# Antibody variants against a Hyphomicrobiales heme-binding protein

The target was a heme-binding protein from Hyphomicrobiales: MTLTLADANRVIAGAIEKAEQIGARMNIAVCDAGGRLLAFQRMDGAMWAGSFGSQGKAMASAAFGRPSGDLTPRADHPTLRGIAAAEGNHMFYGQGAVPIFRQGVLIGACGVGGGSAQEDEDCARAGVEKL

The starting antibody Fv, with heavy (HC) and light (LC) chains each numbered sequentially: VH: QVQLVQSGAEVKKPGASVKVSCKASGYSLTSKPIHWVRQAPGQGLEWMGRIDPFYNLQKYAPRLQDRVTMTRDTSTSTVYMELSSLRSEDTAVYYCARLDRFLPNYWGQGTTVTVSS VL: DVVMTQSPLSLPVTLGQPASISCKSSQSVYDEYFGQHLNWFQQRPGQSPRRLIYEASSRDSGVPDRFSGSGSGTDFTLKISRVEAEDVGVYYCMQSRQDPPTFGQGTRLEIK

Computed backbone of the complex, before any changes:
């Protein structure tokens, strides 16, 4: 089973709904299990720099099957730095992304950028809950 | 501040079941897994299982998997551990804990369960 | 299951003297991405456990610097440089590299 574009759009819509509730302007990215981008939306008024953060956090979350915030304490470890470099320096080990599971199988991740670290993760989780 | 508050002590007969609650406050219940650990009188710590309340995914210790069930109620910020077919060796203090590899750990106060005839 | 073996199981110590507790795992608890999945807990009489050390050697917040952890792979040590009266209790190592997480048998530290 795979994460479809329709699934990704539902996740993004849920993340945007949460962002609006908390008064934040976010960038939201959804990738598949291989870290490949499926969908991305930037809310009006969100800074475009968050497009890199949201996509990079989603990729990291998919790569490790964990919330991207779990990686932050070891972000400077040679192995994690080496993985990011080998990938092309698009992965971000910051809080704000969570994996998407279906029947216990990793099928993708949702990453959010633009708010505080916890706000980003809260939006990502709210999006994933719409599936 | 993060706090885990458990339900009160229980006395049960062999063959019965017990359900212990663990209410989380000071953080969102769904942001971190909750573990259950028990300690028989005079004995060490035994991991029973964990629940990730966001994904509603459980992992149980193999020795207990036929008798233990962990559930959550996100609306009340509470997780539950239910142990069935109780035996005298299940007499223990039962702890819930938010265990994280790098972030601070938090433990409930413990719930004493006594199984006696 | 990964077996965690502590020694000694009973550790009487004179106040102010050092103490050392060994923990050995039946297989490596090292993870290339997340380091040593080895924790040390203290349980004072009548209290819930409290984590002292994570990742084999990192002290948790609020843990006095007289506590230190060391080791890698399968061999780990908790040291107390100068034992104080409040250190009385049982100390457990725990691995979380493989499910199920497992604890050592515990080391009871007492003041003699």
């Amino acid at each position: 089973m795979t994460l479809t574009l329709a699934d990704a759009n539902r996740v993004i819509a849920g993340a945007i709904e949460k962002a609006e509730q908390i008064g934040a302007r976010m960038n939201i990215a959804v990738c598949d299990a291989g870290g490949r981008l499926l969908a991305f939306q930037r809310m009006d008024g969100a800074m475009w720099a968050g497009s890199f953060g949201s996509q990079g956090k989603a990729m990291a979350s998919a790569a490790f099957g964990r919330p991207s915030g779990d990686l932050t304490p070891r972000a400077d470890h040679p192995t994690l730095r080496g993985i990011a470099a080998a990938e092309g320096n698009h992965m971000f080990y910051g809080q704000g992304a969570v994996p998407i599971f279906r029947q216990g199988v990793l099928i993708g991740a949702c990453g959010v950028g633009g708010g505080s670290a916890q706000e980003d993760e809260d939006c990502a989780r709210a999006g994933v809950e719409k599936l | 501040q993060v706090q885990l508050v458990q339900s009160g002590a229980e006395v049960k007969k062999p063959g019965a079941s017990v359900k212990v609650s663990c209410k989380a406050s000071g953080y969102s219940l769904t942001s971190k897994p909750i573990h259950w650990v028990r300690q028989a009188p005079g004995q060490g710590l035994e991991w029973m299982g964990r629940i990730d309340p966001f994904y509603n995914l459980q992992k149980y210790a193999p020795r207990l998997q036929d008798r233990v069930t962990m559930t959550r109620d996100t609306s009340t910020s509470t997780v539950y551990m239910e142990l069935s077919s109780l035996r005298s060796e299940d007499t223990a203090v039962y702890y819930c804990a938010r265990l994280d590899r790098f972030l601070p750990n938090y433990w409930g106060q413990g719930t004493t369960v006594t199984v006696s005839s | 299951d990964v077996v965690m073996t502590q020694s000694p199981l009973s550790l009487p110590v004179t106040l102010g003297q050092p103490a050392s507790i060994s923990c050995k795992s039946s297989q490596s608890v090292y993870d290339e991405y997340f380091g040593q999945h080895l924790n040390w807990f203290q349980q004072r009489p009548g209290q819930s456990p409290r984590r002292l050390i994570y990742e084999a050697s990192s002290r948790d917040s609020g843990v006095p610097d007289r506590f230190s952890g060391s080791g890698s792979g399968t061999d780990f040590t908790l040291k107390i440089s100068r034992v104080e009266a409040e250190d009385v209790g049982v100390y457990y190592c725990m691995q979380s590299r493989q499910d199920p997480p497992t604890f050592g048998q515990g080391t009871r530290l007492e003041i003699k």

Every structure and binding outcome described here was predicted by computation rather than measured.

## CDR-H2 and the light-chain loops

The first candidate carried HC p.Leu57Met in CDR-H2, and predicted binding was improved. Leucine had made no lasting contact, whereas methionine rested against target Phe101, probably because its longer, flexible side chain could reach the ring. This design became the running best.

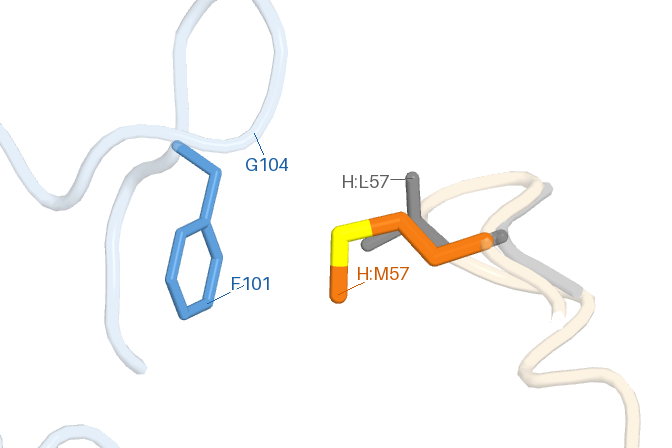
HC p.Leu57Met near target Phe101 and Gly104, with the old side chain gray, the new one orange and target residues blue. The close-ups each come from a single predicted structure, whose polar contacts are dashed; the text counts only contacts that most of the models share.

Built on that design, the next candidate combined LC p.Tyr30Asn and p.Gly35Glu in CDR-L1 with LC p.Glu55Trp in CDR-L2. It underperformed badly in silico. LC Tyr30 and Gly35 had only grazed target His77 and Arg74, respectively, while LC Glu55 had formed a salt bridge with that arginine. Tryptophan cannot supply the negative charge, but no reliable complex emerged to show which change mattered.

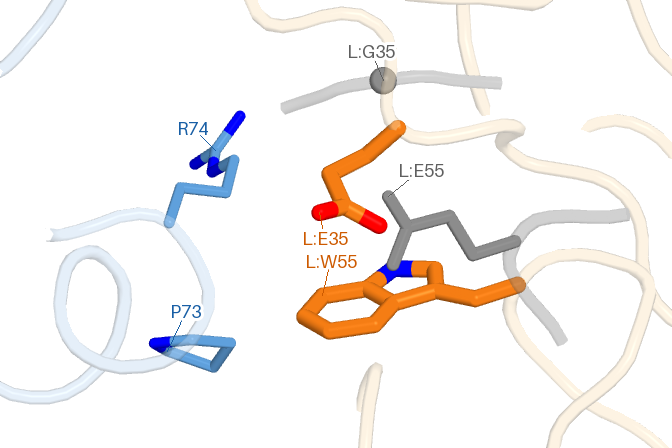
LC p.Glu55Trp and p.Gly35Glu beside target Pro73 and Arg74.

With HC p.Thr30Gln in CDR-H1, HC p.Tyr55Trp in CDR-H2 and LC p.Phe34Met in CDR-L1, predicted binding was greatly reduced. HC Thr30 had merely brushed target Arg125, but HC Tyr55 had lain against target Pro99 and Phe101 and hydrogen-bonded to the proline's backbone. LC Phe34 had leaned on target Arg66 and Leu71. Replacing either aromatic residue may have spoiled a close fit, though the variant could not be placed with confidence.

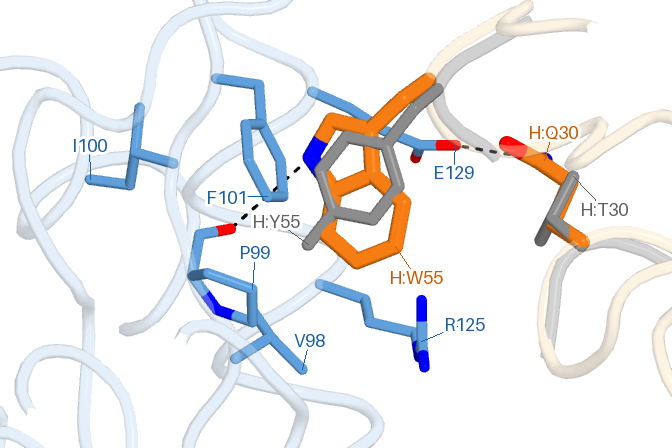
HC p.Tyr55Trp and p.Thr30Gln with target Pro99, Phe101 and Arg125.

A candidate pairing LC p.Glu32Asp in CDR-L1 with LC p.Glu55Arg was far inferior to the running best by the score. The first change shortened a side chain that had touched target Thr79. The second put a positive charge where glutamate had paired with target Arg74. Repulsion was a plausible cause, although the new geometry remained uncertain.

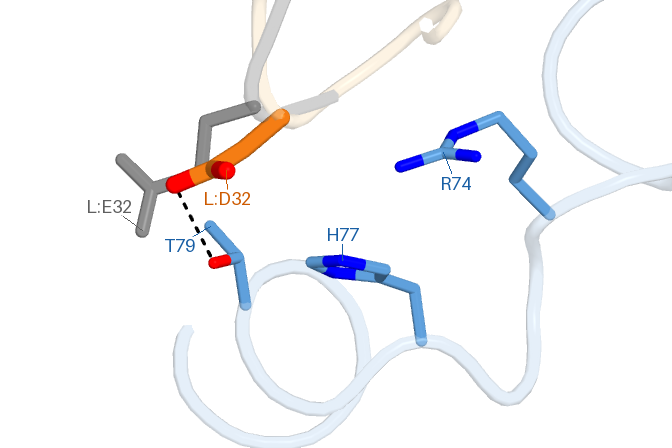
LC p.Glu32Asp near target Arg74, His77 and Thr79.

## Around the heavy-chain loops

HC p.Lys32Tyr in CDR-H1 came with HC p.Asp52Glu and p.Met57Ile in CDR-H2, and predicted binding fell sharply. HC Lys32 had been in light contact with target Asp70, and HC Asp52 had lacked a regular partner. Branched isoleucine may not have reached target Phe101 as methionine did, or the lysine's charge may have been missed. No dependable model was available to decide.

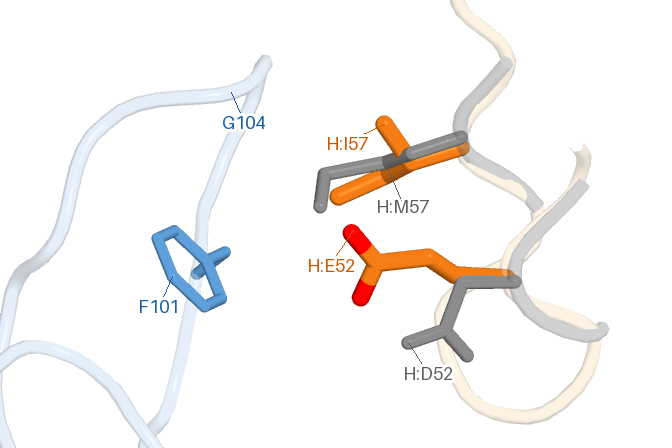
HC p.Met57Ile and p.Asp52Glu with target Phe101 and Gly104.

The candidate bearing HC p.Ser31Asp in CDR-H1, HC p.Phe102Asn in CDR-H3 and LC p.Glu32Ala underperformed in silico. HC Ser31 had made a backbone hydrogen bond to target Arg125, whereas aspartate sat near the similarly negative target Asp122. HC Phe102 had covered target Pro73 and Arg74, but asparagine kept only the proline. LC Ala32 just skimmed target Thr79 and its neighbors, and the LC Glu55 salt bridge disappeared. Repulsion and thinner packing could both have contributed.

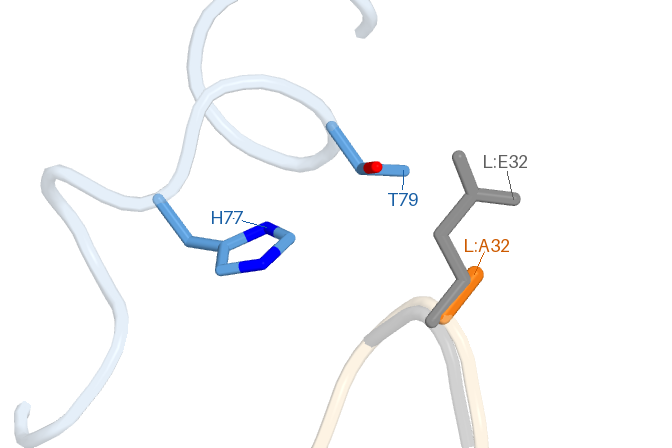
LC p.Glu32Ala beside target His77 and Thr79.

## Aromatic positions across the interface

Combining HC p.Thr30Val, HC p.Tyr55Leu and LC p.Phe34Asp greatly reduced predicted binding. No trustworthy arrangement was found, but leucine lacks the hydroxyl that tyrosine had offered the backbone of target Pro99. Aspartate at LC 34 might have suited target Arg66, yet was a poor chemical match for the hydrophobic Leu71. The HC threonine had little contact to lose.

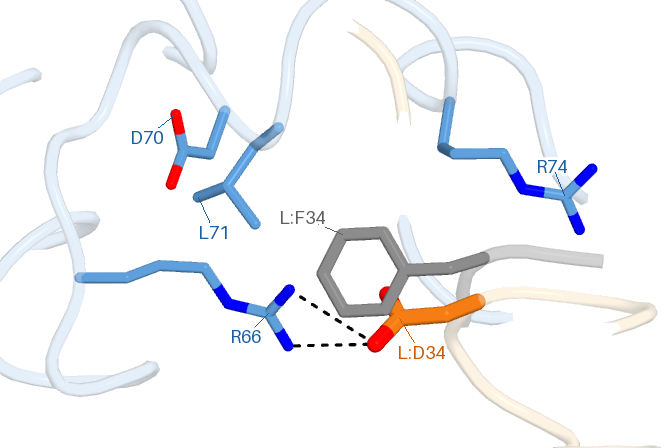
LC p.Phe34Asp among target Arg66, Asp70, Leu71 and Arg74.

HC p.Tyr55Asn was tried alone and proved far inferior by the score. This change was enough to leave the antibody without a convincing placement. Asparagine can form hydrogen bonds, but it was probably too short to reach the backbone of target Pro99 or to replace the ring's packing against Pro99 and Phe101.

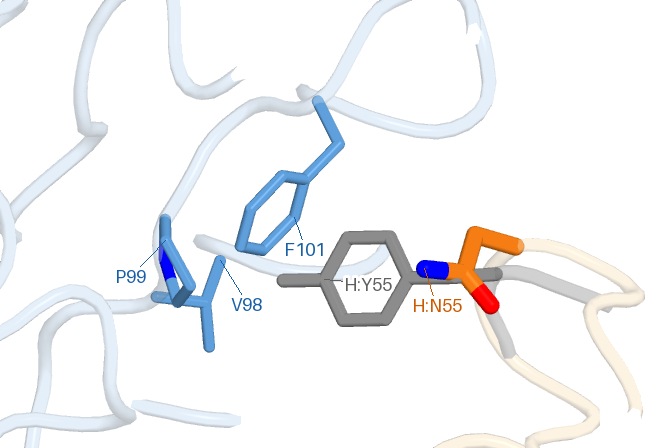
HC p.Tyr55Asn beside target Val98, Pro99 and Phe101.

Next came HC p.Phe54Trp in CDR-H2 with LC p.Glu32Leu and p.Tyr33Lys in CDR-L1, a set that underperformed severely in silico. HC Phe54 had rested on helical target residues Arg125, Val128 and Glu129. LC Tyr33 had nestled among target Phe64, Thr79, Leu80 and Ile83, sharing Thr79 with LC Glu32. A charged lysine would be costly in that largely hydrophobic patch, although the modelled complex was too doubtful to confirm this.

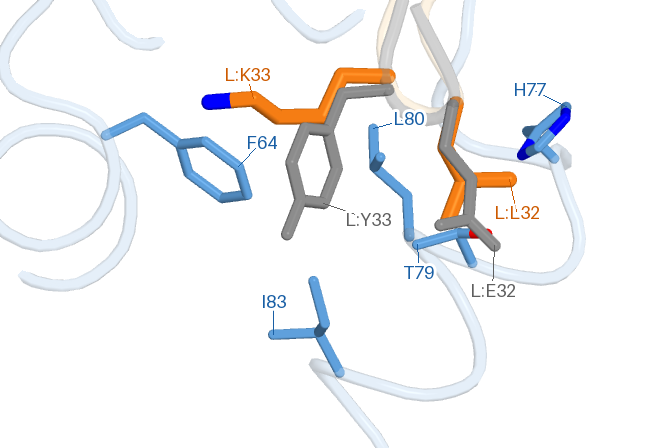
LC p.Tyr33Lys and p.Glu32Leu, overlaid on the earlier design's pose, with target Phe64, Thr79, Leu80 and Ile83.

Predicted binding was tested next with HC p.Phe54Asn, HC p.Phe102Tyr and LC p.Glu32Leu, and it dropped steeply. Asparagine removed the ring that had covered target Val128, tyrosine added a hydroxyl to the ring beside target Pro73 and Arg74, and leucine removed a charge near target Thr79. Lost packing on the helix was one possible cause, but the new contacts were unresolved.

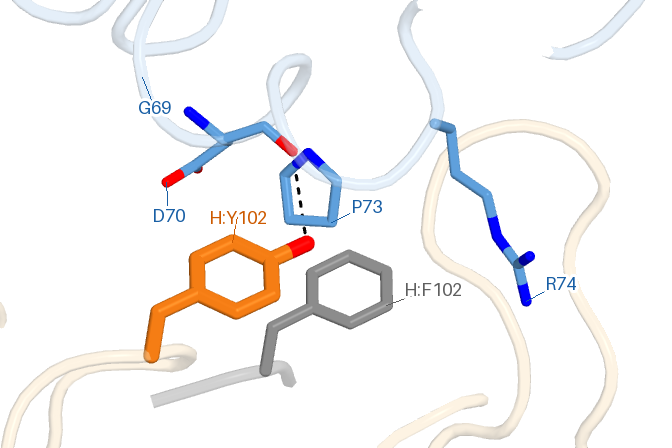
HC p.Phe102Tyr with target Gly69, Asp70, Pro73 and Arg74.

HC p.Phe54Glu together with HC p.Phe102Gln was much inferior to the running best by the score. Both changes traded a contacting ring for a polar side chain, and no credible complex resulted. Glutamate could in principle have paired with target Arg125, but it also risked repulsion from target Glu129 and offered less surface for packing.

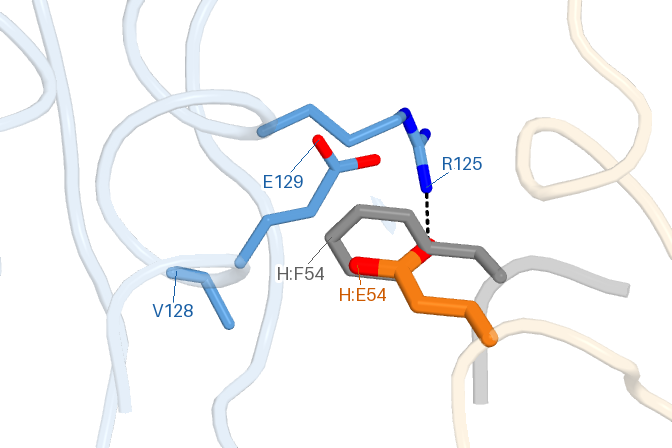
HC p.Phe54Glu beside target Arg125, Val128 and Glu129.

A candidate with HC p.Phe54Trp, HC p.Met57Glu and LC p.Gly35Trp underperformed by a wide margin in silico. Its position on the target was unclear. The tryptophans may have crowded the target near Val128 and Arg74, while glutamate replaced methionine's nonpolar contact on target Phe101 with a charged group. The running best still carried only HC p.Leu57Met.

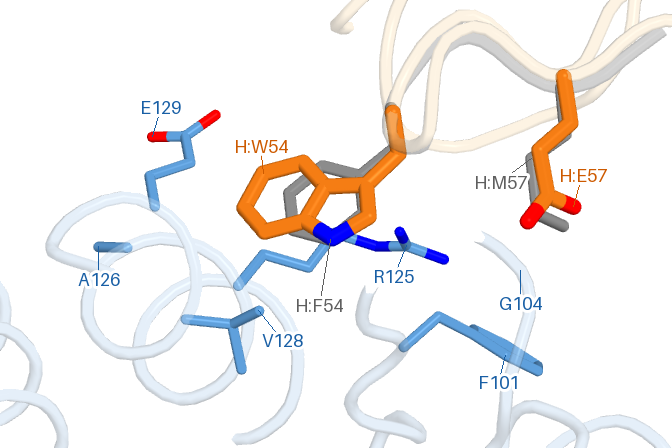
HC p.Phe54Trp and p.Met57Glu, overlaid on the earlier design's pose, with target Phe101, Arg125, Val128 and Glu129.

## CDR-H3 and the surface around target Pro73

HC p.Arg101Leu and p.Leu103Phe, both in CDR-H3, greatly improved predicted binding. Phenylalanine reached target Pro73, where the old leucine had made no consistent contact, and aromatic rings often stack well on proline. Neither residue at HC 101 held a stable contact, though the arginine had been near target Arg66 in the starting design, so removing its charge may have helped. The gain came despite losing the LC Glu55 salt bridge and could not be assigned to either change alone. Both entered the running best.

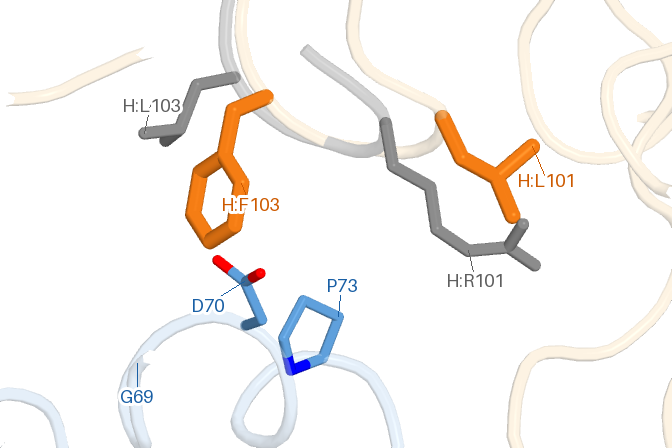
HC p.Leu103Phe and p.Arg101Leu near target Gly69, Asp70 and Pro73.

On that background, HC p.Ser28Thr in CDR-H1 plus HC p.Phe103Lys was inferior by the score. HC 28 had no settled contact before or after. Lysine gave up the packing on target Pro73 for a glancing touch on Gln95, which likely explained the decline. The LC Glu55 salt bridge returned but did not rescue the candidate.

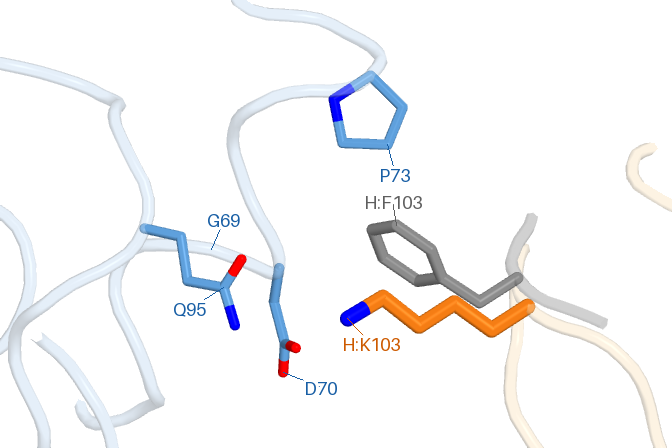
HC p.Phe103Lys with target Asp70, Pro73 and Gln95.

## CDR-L1 alongside the heavy-chain contacts

When HC p.Tyr55Phe was joined by LC p.Tyr30Leu and p.Gly35Phe, predicted binding was strongly reduced. Phenylalanine at HC 55 kept the ring but lacked the hydroxyl for the backbone of target Pro99, suggesting that this hydrogen bond mattered. However, no firm structure emerged, and added bulk at LC 35, near target Arg74, could also have been responsible. LC Tyr30 had made no persistent contact.

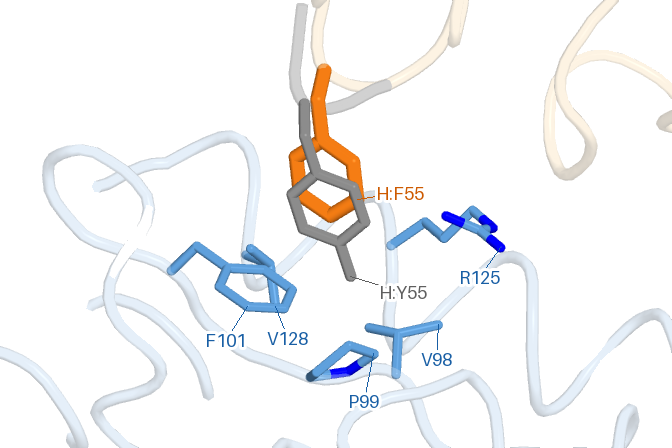
HC p.Tyr55Phe near target Val98, Pro99 and Phe101.

The candidate with HC p.Thr30Ile, HC p.Phe102Trp and LC p.Tyr33Ile outperformed the running best in silico and replaced it. HC Ile30 packed against target Arg125, while backbone hydrogen bonds from HC 30 and 31 to that residue were lost. HC Trp102 still covered target Pro73 and Arg74, and HC Phe103 gained contact with target Asp70. LC Ile33 let go of target Thr79 and Ile83 but kept Phe64, Leu80 and the backbone hydrogen bond to Arg74. Better heavy-chain packing may have outweighed the losses, though no change was tested separately.

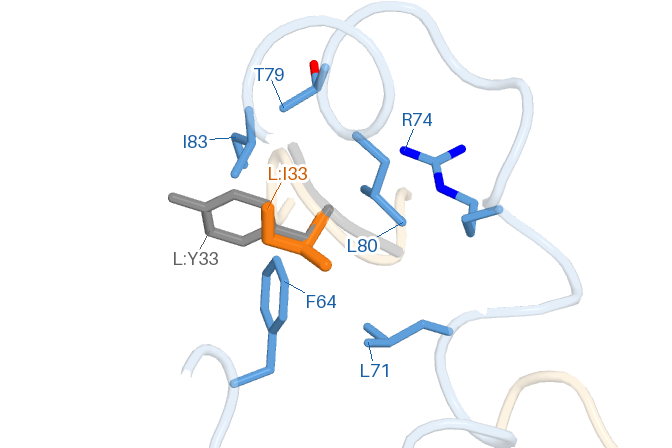
LC p.Tyr33Ile among target Phe64, Arg74, Thr79, Leu80 and Ile83.

## The whole interface

That candidate was the best overall, far superior to the start by the score, and its interface was confidently predicted. It carried HC p.Thr30Ile, p.Leu57Met, p.Arg101Leu, p.Phe102Trp and p.Leu103Phe, plus LC p.Tyr33Ile.

Its sequence was: VH: QVQLVQSGAEVKKPGASVKVSCKASGYSLISKPIHWVRQAPGQGLEWMGRIDPFYNMQKYAPRLQDRVTMTRDTSTSTVYMELSSLRSEDTAVYYCARLDLWFPNYWGQGTTVTVSS VL: DVVMTQSPLSLPVTLGQPASISCKSSQSVYDEIFGQHLNWFQQRPGQSPRRLIYEASSRDSGVPDRFSGSGSGTDFTLKISRVEAEDVGVYYCMQSRQDPPTFGQGTRLEIK

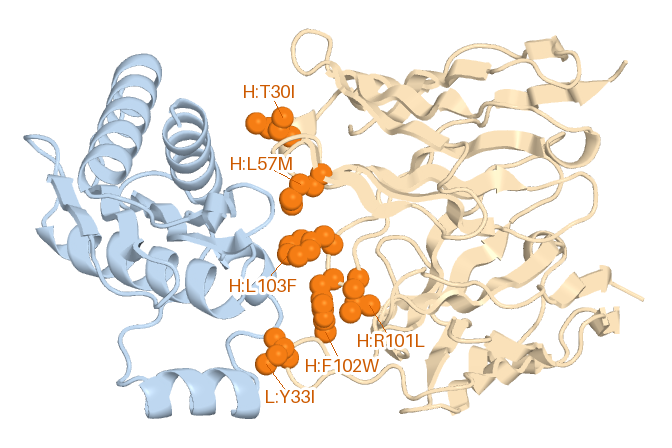
The final complex, with the target pale blue, the antibody pale orange and side chains that differ from the start as orange spheres.

Along the target's Pro99 and Phe101 strand, the predictions favored tyrosine at HC 55, with its ring and hydroxyl, and methionine at HC 57. Only these preferences were backed by single changes. On the Arg125 helix they favored phenylalanine at HC 54 and accommodated isoleucine at HC 30. Around target Pro73 they favored aromatic rings at HC 102 and 103, accompanied by an uncharged HC 101. Hydrophobic side chains at LC 33 and 34 suited target Phe64, Leu80 and Leu71.

Among the polar contacts, the best model kept a salt bridge from HC Lys32 to target Asp70 and had backbone hydrogen bonds from LC 32 and 33 to target Arg74. The LC Glu55 salt bridge appeared dispensable, although both candidates that replaced this glutamate fared poorly. The predictions argued against replacing HC Tyr55 and, less directly, against replacing HC Phe54, enlarging LC Gly35, or putting charged or small polar side chains where hydrophobic ones met the target.